User: The target is a putative toxin-antitoxin system toxin component of the PIN family, from Chloroflexota.

Target sequence: MTRAVLDTNVWIGAILRFGAAHQLYLRAEAGDYTAVASHPILHEIVRTLRAYFNLPDESTYEWWLRLVGLCDVIQVTSLLNVVERDPDDNKFIECALDGHCKYVVSQDGDLLELGSYAGIQIIKLGRFLRLLESAS

Starting nanobody, numbered sequentially along the chain: EVQLLESGGGLVQPGGSLRLSCAASGRTSDIVIMAWFRQAPGKERELVSEIYGNGSTNYADSVKGRFTISRDNSKNTLYLQMNSLKPEDTAVYYCNAVTLYLRLRSEYWGQGTLVTVSS

In silico complex, binder last:
Amino acid sequence: MTRAVLDTNVWIGAILRFGAAHQLYLRAEAGDYTAVASHPILHEIVRTLRAYFNLPDESTYEWWLRLVGLCDVIQVTSLLNVVERDPDDNKFIECALDGHCKYVVSQDGDLLELGSYAGIQIIKLGRFLRLLESAS
Amino acid sequence: EVQLLESGGGLVQPGGSLRLSCAASGRTSDIVIMAWFRQAPGKERELVSEIYGNGSTNYADSVKGRFTISRDNSKNTLYLQMNSLKPEDTAVYYCNAVTLYLRLRSEYWGQGTLVTVSS
């Protein structure tokens, strides 16, 4: 089973839009891959929903419960400093490393510029979606 | 239910300006995104600009610096100020809204307003 970490903006697109990011949400729901997350990632998602989109607390809590139930939520023990320009983005690599993931899926230039780390590939969501389609 | 009604389209010369309006009605409190899309003849519908609940905005590269999205929450009205218009801006412009209540996500569209930019 393919294991991947989705960055926060991919999750936001999955929740709020109807495009390729939403297709990744549907495929995780269907069991086509395992979406791996950590508490720092989940907290960033719900903070973004509240702060940028003014999502009410009831709806924010419902999405928290959904994401906890959908994702393999792992305990992260690694501490990395491989994304120098944006240290907050290290959490995605840390989660992928400790969660034994092959991919980090992101549209962010700083993460994509890293390319890979410890066998983990950092790829765009369109490429990841094509990988899932070819494996079915 | 959310209903969206666009207005303000028309014929304008290159370099001119138009302001589009989109009146939102119904259950508008659950709206998390409002946006303008456009569809030129023979092309796919594309995002022009969007505005989020906190007032922050995003623009397509092709319109950045020329178009301004804004929202009047007291009137539940979305605006698109279009300046320095070019023939390639010719399209039907659609108002779009996304609502999210609990896990229920819904998308709403207006019927569109035609903008023609020609000399």
């Amino acid at each position: 089973m393919t294991r991947a970490v989705l960055d926060t903006n991919v999750w936001i697109g999955a929740i709020l839009r109807f495009g390729a990011a939403h297709q990744l949400y549907l495929r995780a729901e269907a069991g086509d891959y395992t979406a791996v997350a950590s508490h720092p990632i989940l907290h960033e998602i719900v903070r973004t929903l509240r702060a940028y989109f003014n999502l009410p607390d009831e709806s924010t809590y419902e999405w928290w419960l959904r994401l906890v139930g959908l994702c393999d939520v792992i305990q992260v023990t690694s501490l990395l400093n491989v994304v120098e320009r944006d240290p907050d983005d290290n959490k995605f690599i840390e989660c992928a490393l400790d969660g034994h993931c092959k991919y980090v899926v992101s549209q962010d230039g700083d993460l994509l510029e890293l390319g890979s780390y410890a066998g983990i590939q950092i790829i765009k969501l369109g490429r990841f979606l094509r990988l899932l389609e070819s494996a079915s | 239910e959310v209903q969206l009604l666009e207005s303000g389209g028309g014929l304008v010369q290159p370099g001119g300006s138009l302001r589009l309006s989109c009146a939102a009605s119904g259950r508008t409190s659950d709206i998390v995104i409002m946006a303008w899309f456009r569809q030129a003849p023979g092309k796919e519908r594309e995002l022009v600009s969007e505005i989020y609940g906190n007032g922050s905005t995003n623009y397509a590269d092709s319109v950045k610096g020329r178009f301004t999205i804004s929202r009047d929450n007291s009137k539940n009205t979305l605006y698109l100020q279009m300046n320095s218009l070019k023939p390639e801006d010719t399209a039907v412009y659609y108002c779009n809204a996304v609502t999210l209540y609990l896990r229920l996500r819904s998308e709403y569209w207006g019927q569109g307003t035609l903008v023609t930019v020609s000399s």

Reply: All structures and changes in binding described here are computed, and none is measured.

User: The first step is R103S, in the binder's CDR3. What happens?

Reply: It is a poorer predicted binder, so the starting design stays. R103 lies against the target's E62, W63 and R66, with its positive charge close to that of R66. Serine removes this repulsion and hydrogen-bonds to R66, but no longer reaches E62. The lost contact may outweigh the relief.

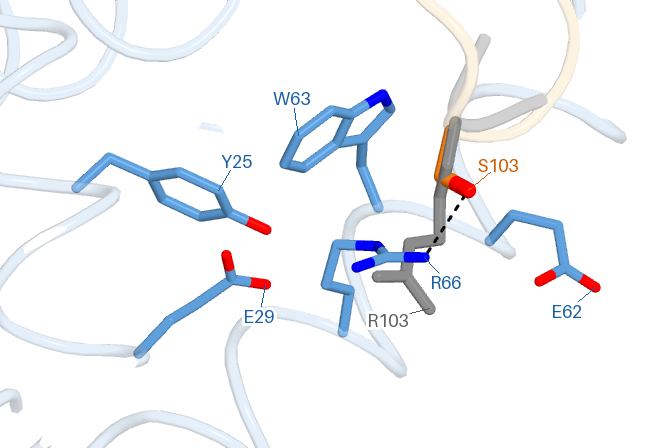
R103S near the target's E62, W63 and R66, with the old side chain in gray, the new one in orange and target residues in blue. Dashes in these pictures mark polar contacts in a single prediction; the discussion ignores those that don't recur across predictions.

User: What about I33L/L100D?

Reply: The pair is expected to hurt badly and is dropped. In the starting design, I33 in CDR1 rests against the target's L16, R17 and F53, and L100 in CDR3 against L55 and W63. The variant cannot be placed reliably on the target. A carboxylate among nonpolar side chains is a plausible cause, though reshaping position 33 could also matter.

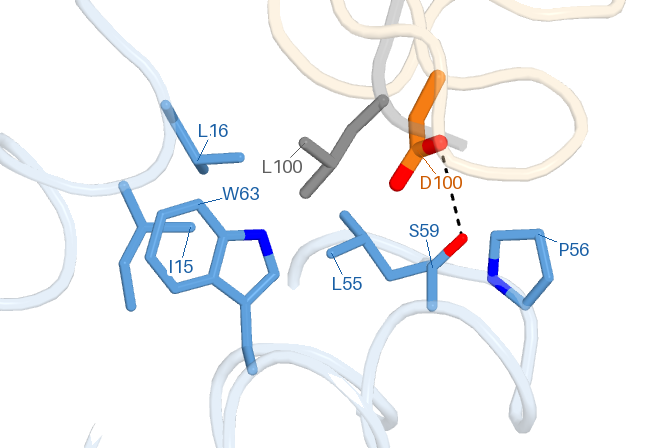
L100D with the target's L16, L55 and W63.

User: And V32W/N96D?

Reply: Predicted affinity decreases sharply, so neither is kept. The binder's V32 only grazes the target's L16, F53 and L55, while its N96 hydrogen-bonds to the target's R17. Tryptophan may be too bulky, and aspartate is no guaranteed improvement beside an arginine, but without a dependable modelled complex the cause stays open.

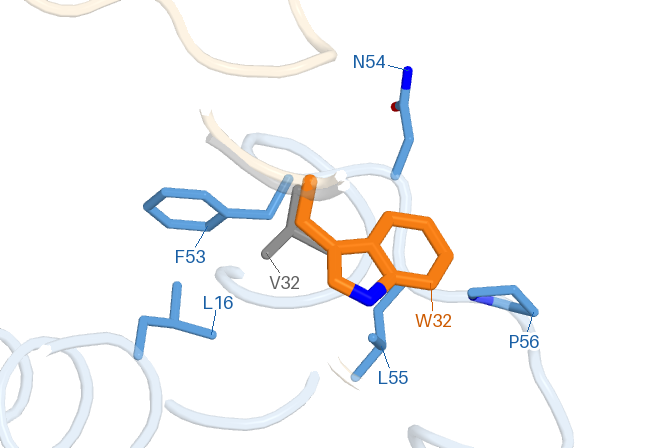
V32W, laid onto the earlier design's pose, with the target's L16, F53 and L55.

User: How does L100F/E107D do?

Reply: It is expected to be a much weaker binder and is set aside. Phenylalanine puts a rigid ring where leucine meets the target's L55 and W63, and aspartate shortens the CDR3 side chain that touches the target's F18. Crowding or lost reach could be responsible, but the binding arrangement is too uncertain to tell.

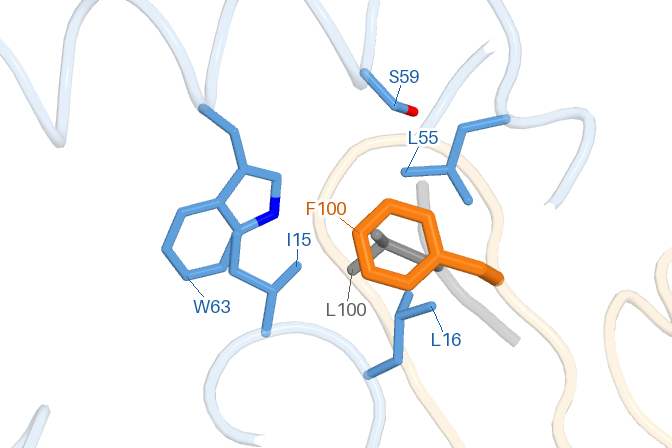
L100F with the target's L16, L55 and W63.

User: What does I33G/E107Q do?

Reply: This is a far poorer predicted binder, and the starting design remains. Glycine gives up the isoleucine's contacts with the target's L16, R17 and F53, whereas Q107 still touches F18. The nanobody shifts, and its G53, N96 and R103 lose their respective links to the target's N54, R17 and W63. That suggests I33 helps seat the binder, although its substitution is not tested alone.

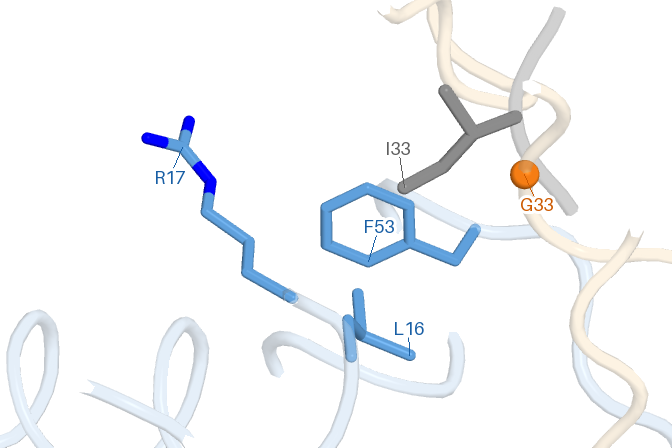
I33G with the target's L16, R17 and F53.

User: What about R103L?

Reply: Predicted affinity increases, making this the best design so far. Like arginine, leucine lies against the target's E62, W63 and R66, but it brings no positive charge near R66. Serine also removed the charge and did worse, so the gain probably requires both neutrality and enough nonpolar bulk to cover the patch.

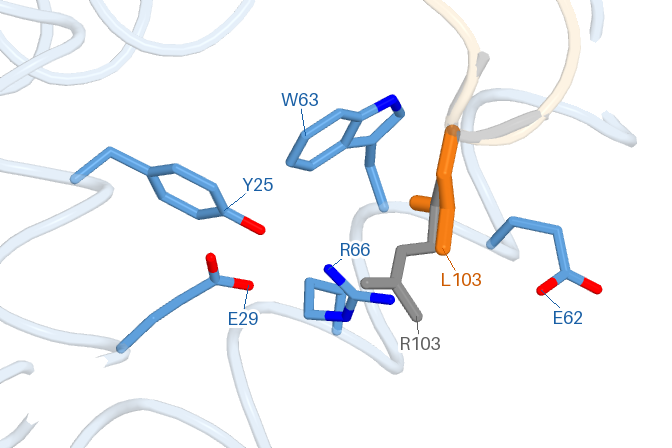
R103L with the target's E62, W63 and R66.

User: From there, what happens with G53F/L103Q?

Reply: Together they are expected to hurt greatly, and both are discarded. In CDR2, the backbone of G53 hydrogen-bonds to the target's Y52 and N54. Phenylalanine trades those bonds for contact with the target's F53 and N54. Q103 gains a hydrogen bond to the target's R66 but leaves W63, and the binder's L102 loses touch with E62. Either site could explain the decline.

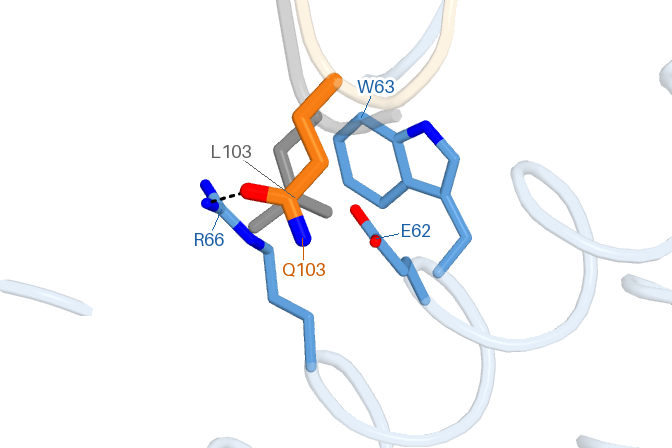
L103Q with the target's E62, W63 and R66.

User: And Y52I/L102T?

Reply: The result is a poorer predicted binder and is not kept. The binder's Y52 touches the target's F53. Isoleucine touches both F53 and the target's Y52, but the backbone bond from the binder's G53 to that tyrosine disappears. In CDR3, threonine keeps L102's backbone hydrogen bonds to the target's S59 and W63 and its contact with E62, while losing E58. Both losses may contribute.

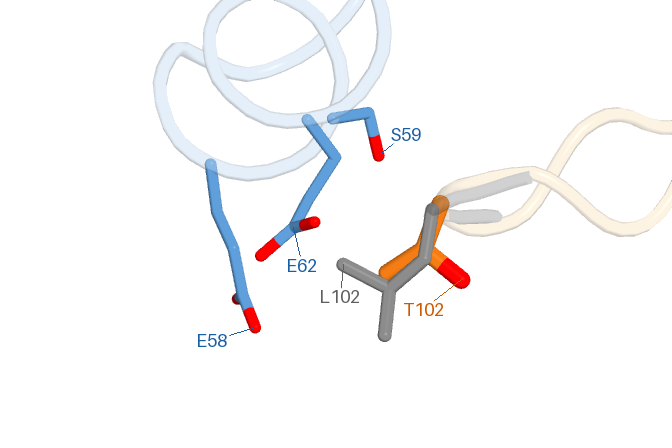
L102T with the target's E58, S59 and E62.

User: What comes of G53D/R105G?

Reply: Predicted affinity decreases steeply, so the R103L design stands. In that design, R105 in CDR3 lies along the target's L16, F18 and H22 and hydrogen-bonds to the backbone of R17. Glycine has no side chain to do this, and aspartate adds bulk and charge at a close backbone contact in CDR2. Either could be costly, and no trustworthy complex emerges to distinguish them.

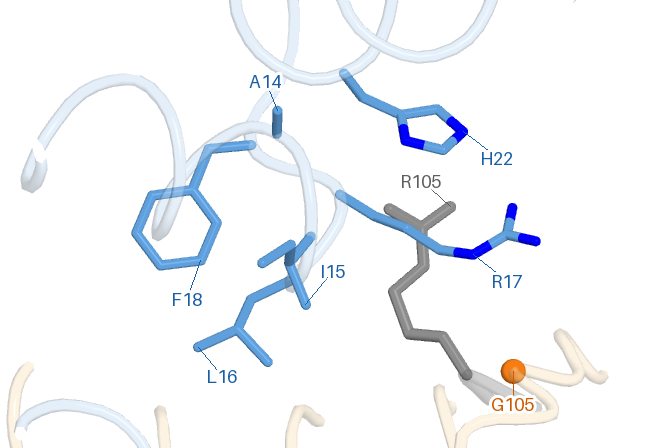
R105G with the target's L16, R17, F18 and H22.

User: How about V32D/L102S?

Reply: This variant is expected to be a far weaker binder and is dropped. It puts a charge beside the target's nonpolar L16, F53 and L55, and shrinks the leucine that lies against E58 and E62. Both are plausible liabilities, but the variant's position on the target is too uncertain to confirm either.

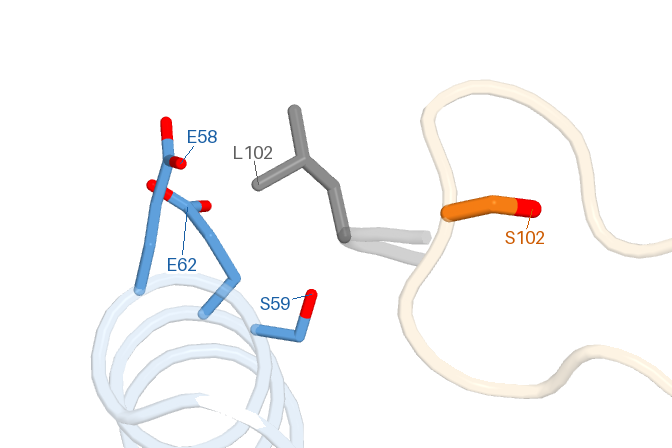
L102S, laid onto the earlier design's pose, with the target's E58, S59 and E62.

User: What does T99S/L100V do?

Reply: It is a better predicted binder and becomes the best design so far. Neither threonine nor serine at binder position 99 touches the target consistently. L100 meets the target's L16, L55 and W63, while valine meets only L55. Elsewhere, though, the binder's V98 gains contact with F18, and its R105 with I15 and W63. The smaller residues may let CDR3 settle more snugly, though neither can be credited alone.

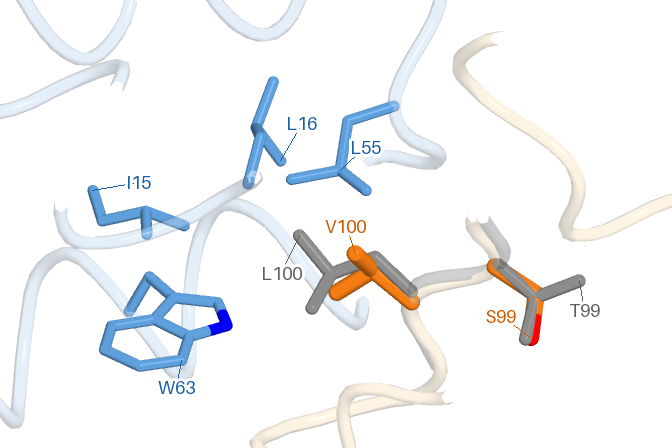
L100V and T99S with the target's I15, L16, L55 and W63.

User: And R105K on that design?

Reply: Predicted affinity is essentially unchanged, so arginine stays. Both side chains hydrogen-bond to the target's H22 and to the backbone of A14, I15 and R17, and both lie against I15 and F18. Lysine exchanges close contact with H22 and W63 for L16. A long side chain ending in a positive hydrogen-bond donor seems to be what matters.

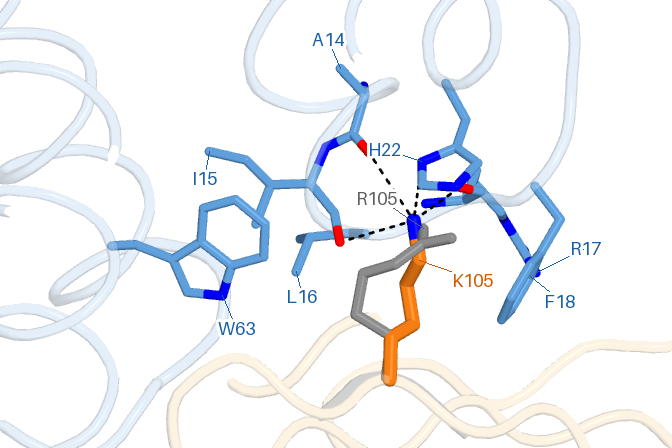
R105K with the target's A14, I15, R17, F18 and H22.

User: What about D30G/E107Q?

Reply: These substitutions are expected to help, and both join the best design so far. Binder position 30 in CDR1 has no lasting target contact before or after, and Q107 touches the target's F18 just as glutamate did. The binder's I33 even loses contact with R17, so the contacts do not explain the gain. Removing negative charge may help. E107Q also appeared in the much poorer I33G variant, which makes I33G the likelier cause there.

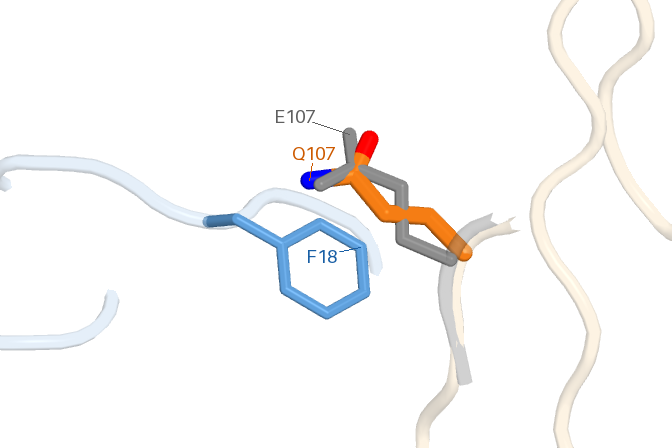
E107Q with the target's F18.

User: How does L102G fare?

Reply: It is expected to be a weaker binder, so leucine stays. Glycine keeps the backbone hydrogen bond to the target's S59, but loses the one to W63 and the contacts with E58 and E62. The binder's R105 also comes away from I15 and W63, although its I33 regains R17. Leucine probably both covers the target's helix and steadies CDR3.

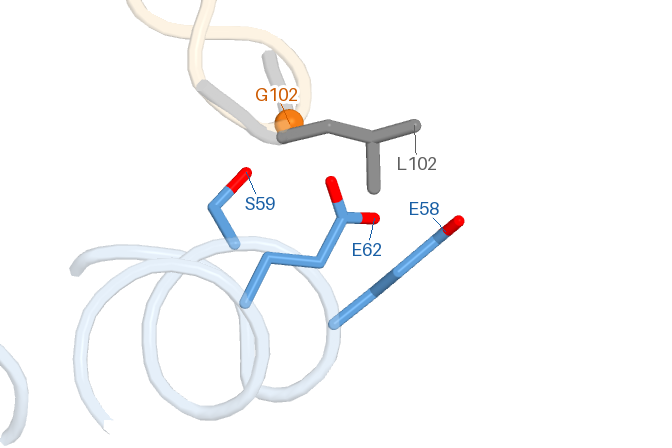
L102G with the target's E58, S59 and E62.

User: What happens with L103R/Q107E?

Reply: Predicted affinity decreases greatly, and neither is kept. Both restore starting residues. R103 touches the target's E62, W63 and R66 as leucine does, but brings back the like charge beside R66. E107 still meets F18, and the binder's I33 regains R17. With contacts so similar, charge is the likely explanation. This agrees with the gain from R103L alone, while position 107's share remains unknown.

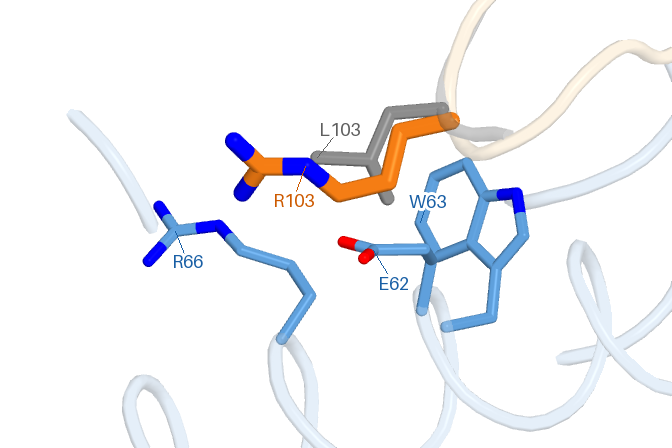
L103R with the target's E62, W63 and R66.

User: And Y52R/L102I?

Reply: The pair is expected to hurt and is not carried forward. The binder's Y52 lies against the target's Y52 and F53. Arginine keeps only F53 and brings positive charge near the target's R17, while the binder's S56 loses its hydrogen bond and contact with the target's Y52. I102 preserves leucine's contacts, so the CDR2 substitution is the likelier cause, though it is not isolated.

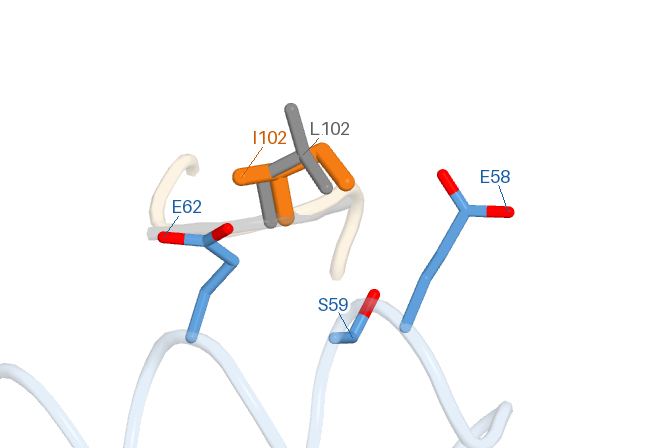
L102I with the target's E58, S59 and E62.

User: Which design is best overall, and what does this target want from a binder?

Reply: The best carries D30G/T99S/L100V/R103L/E107Q. It is a far better predicted binder than the start, with a confidently modelled interface.

Final sequence: EVQLLESGGGLVQPGGSLRLSCAASGRTSGIVIMAWFRQAPGKERELVSEIYGNGSTNYADSVKGRFTISRDNSKNTLYLQMNSLKPEDTAVYYCNAVSVYLLLRSQYWGQGTLVTVSS

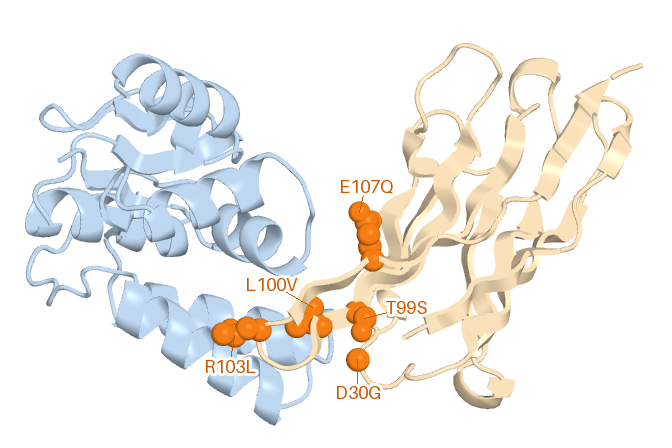
The final complex, with the target in pale blue, the binder in pale orange and side chains that differ from the start as orange spheres.

The predictions favor a CDR3 with leucine at 103, covering the target's E62, W63 and R66, and leucine at 102, lying against E58 and E62 while its backbone bonds to S59 and W63. Binder position 105 suits arginine or lysine, reaching the target's H22 and the backbone around I15 and R17. These positions have the clearest support, from single substitutions.

Evidence from paired substitutions favors compact nonpolar residues at binder positions 32, 33 and 100, facing the target's L16, F53 and L55, and neutral glutamine at 107 beside F18. In CDR2, it favors keeping Y52 against the target's aromatic residues and G53 for a close backbone approach. The binder's E50, never varied, forms a salt bridge with the target's R17.

The predictions argue against positive charge near the target's R66, and against shrinking binder position 103 to serine or 102 to glycine. More tentatively, they disfavor another positive charge near the target's R17, glycine at binder positions 33 or 105, and acidic or large aromatic side chains at 32, 53 and 100.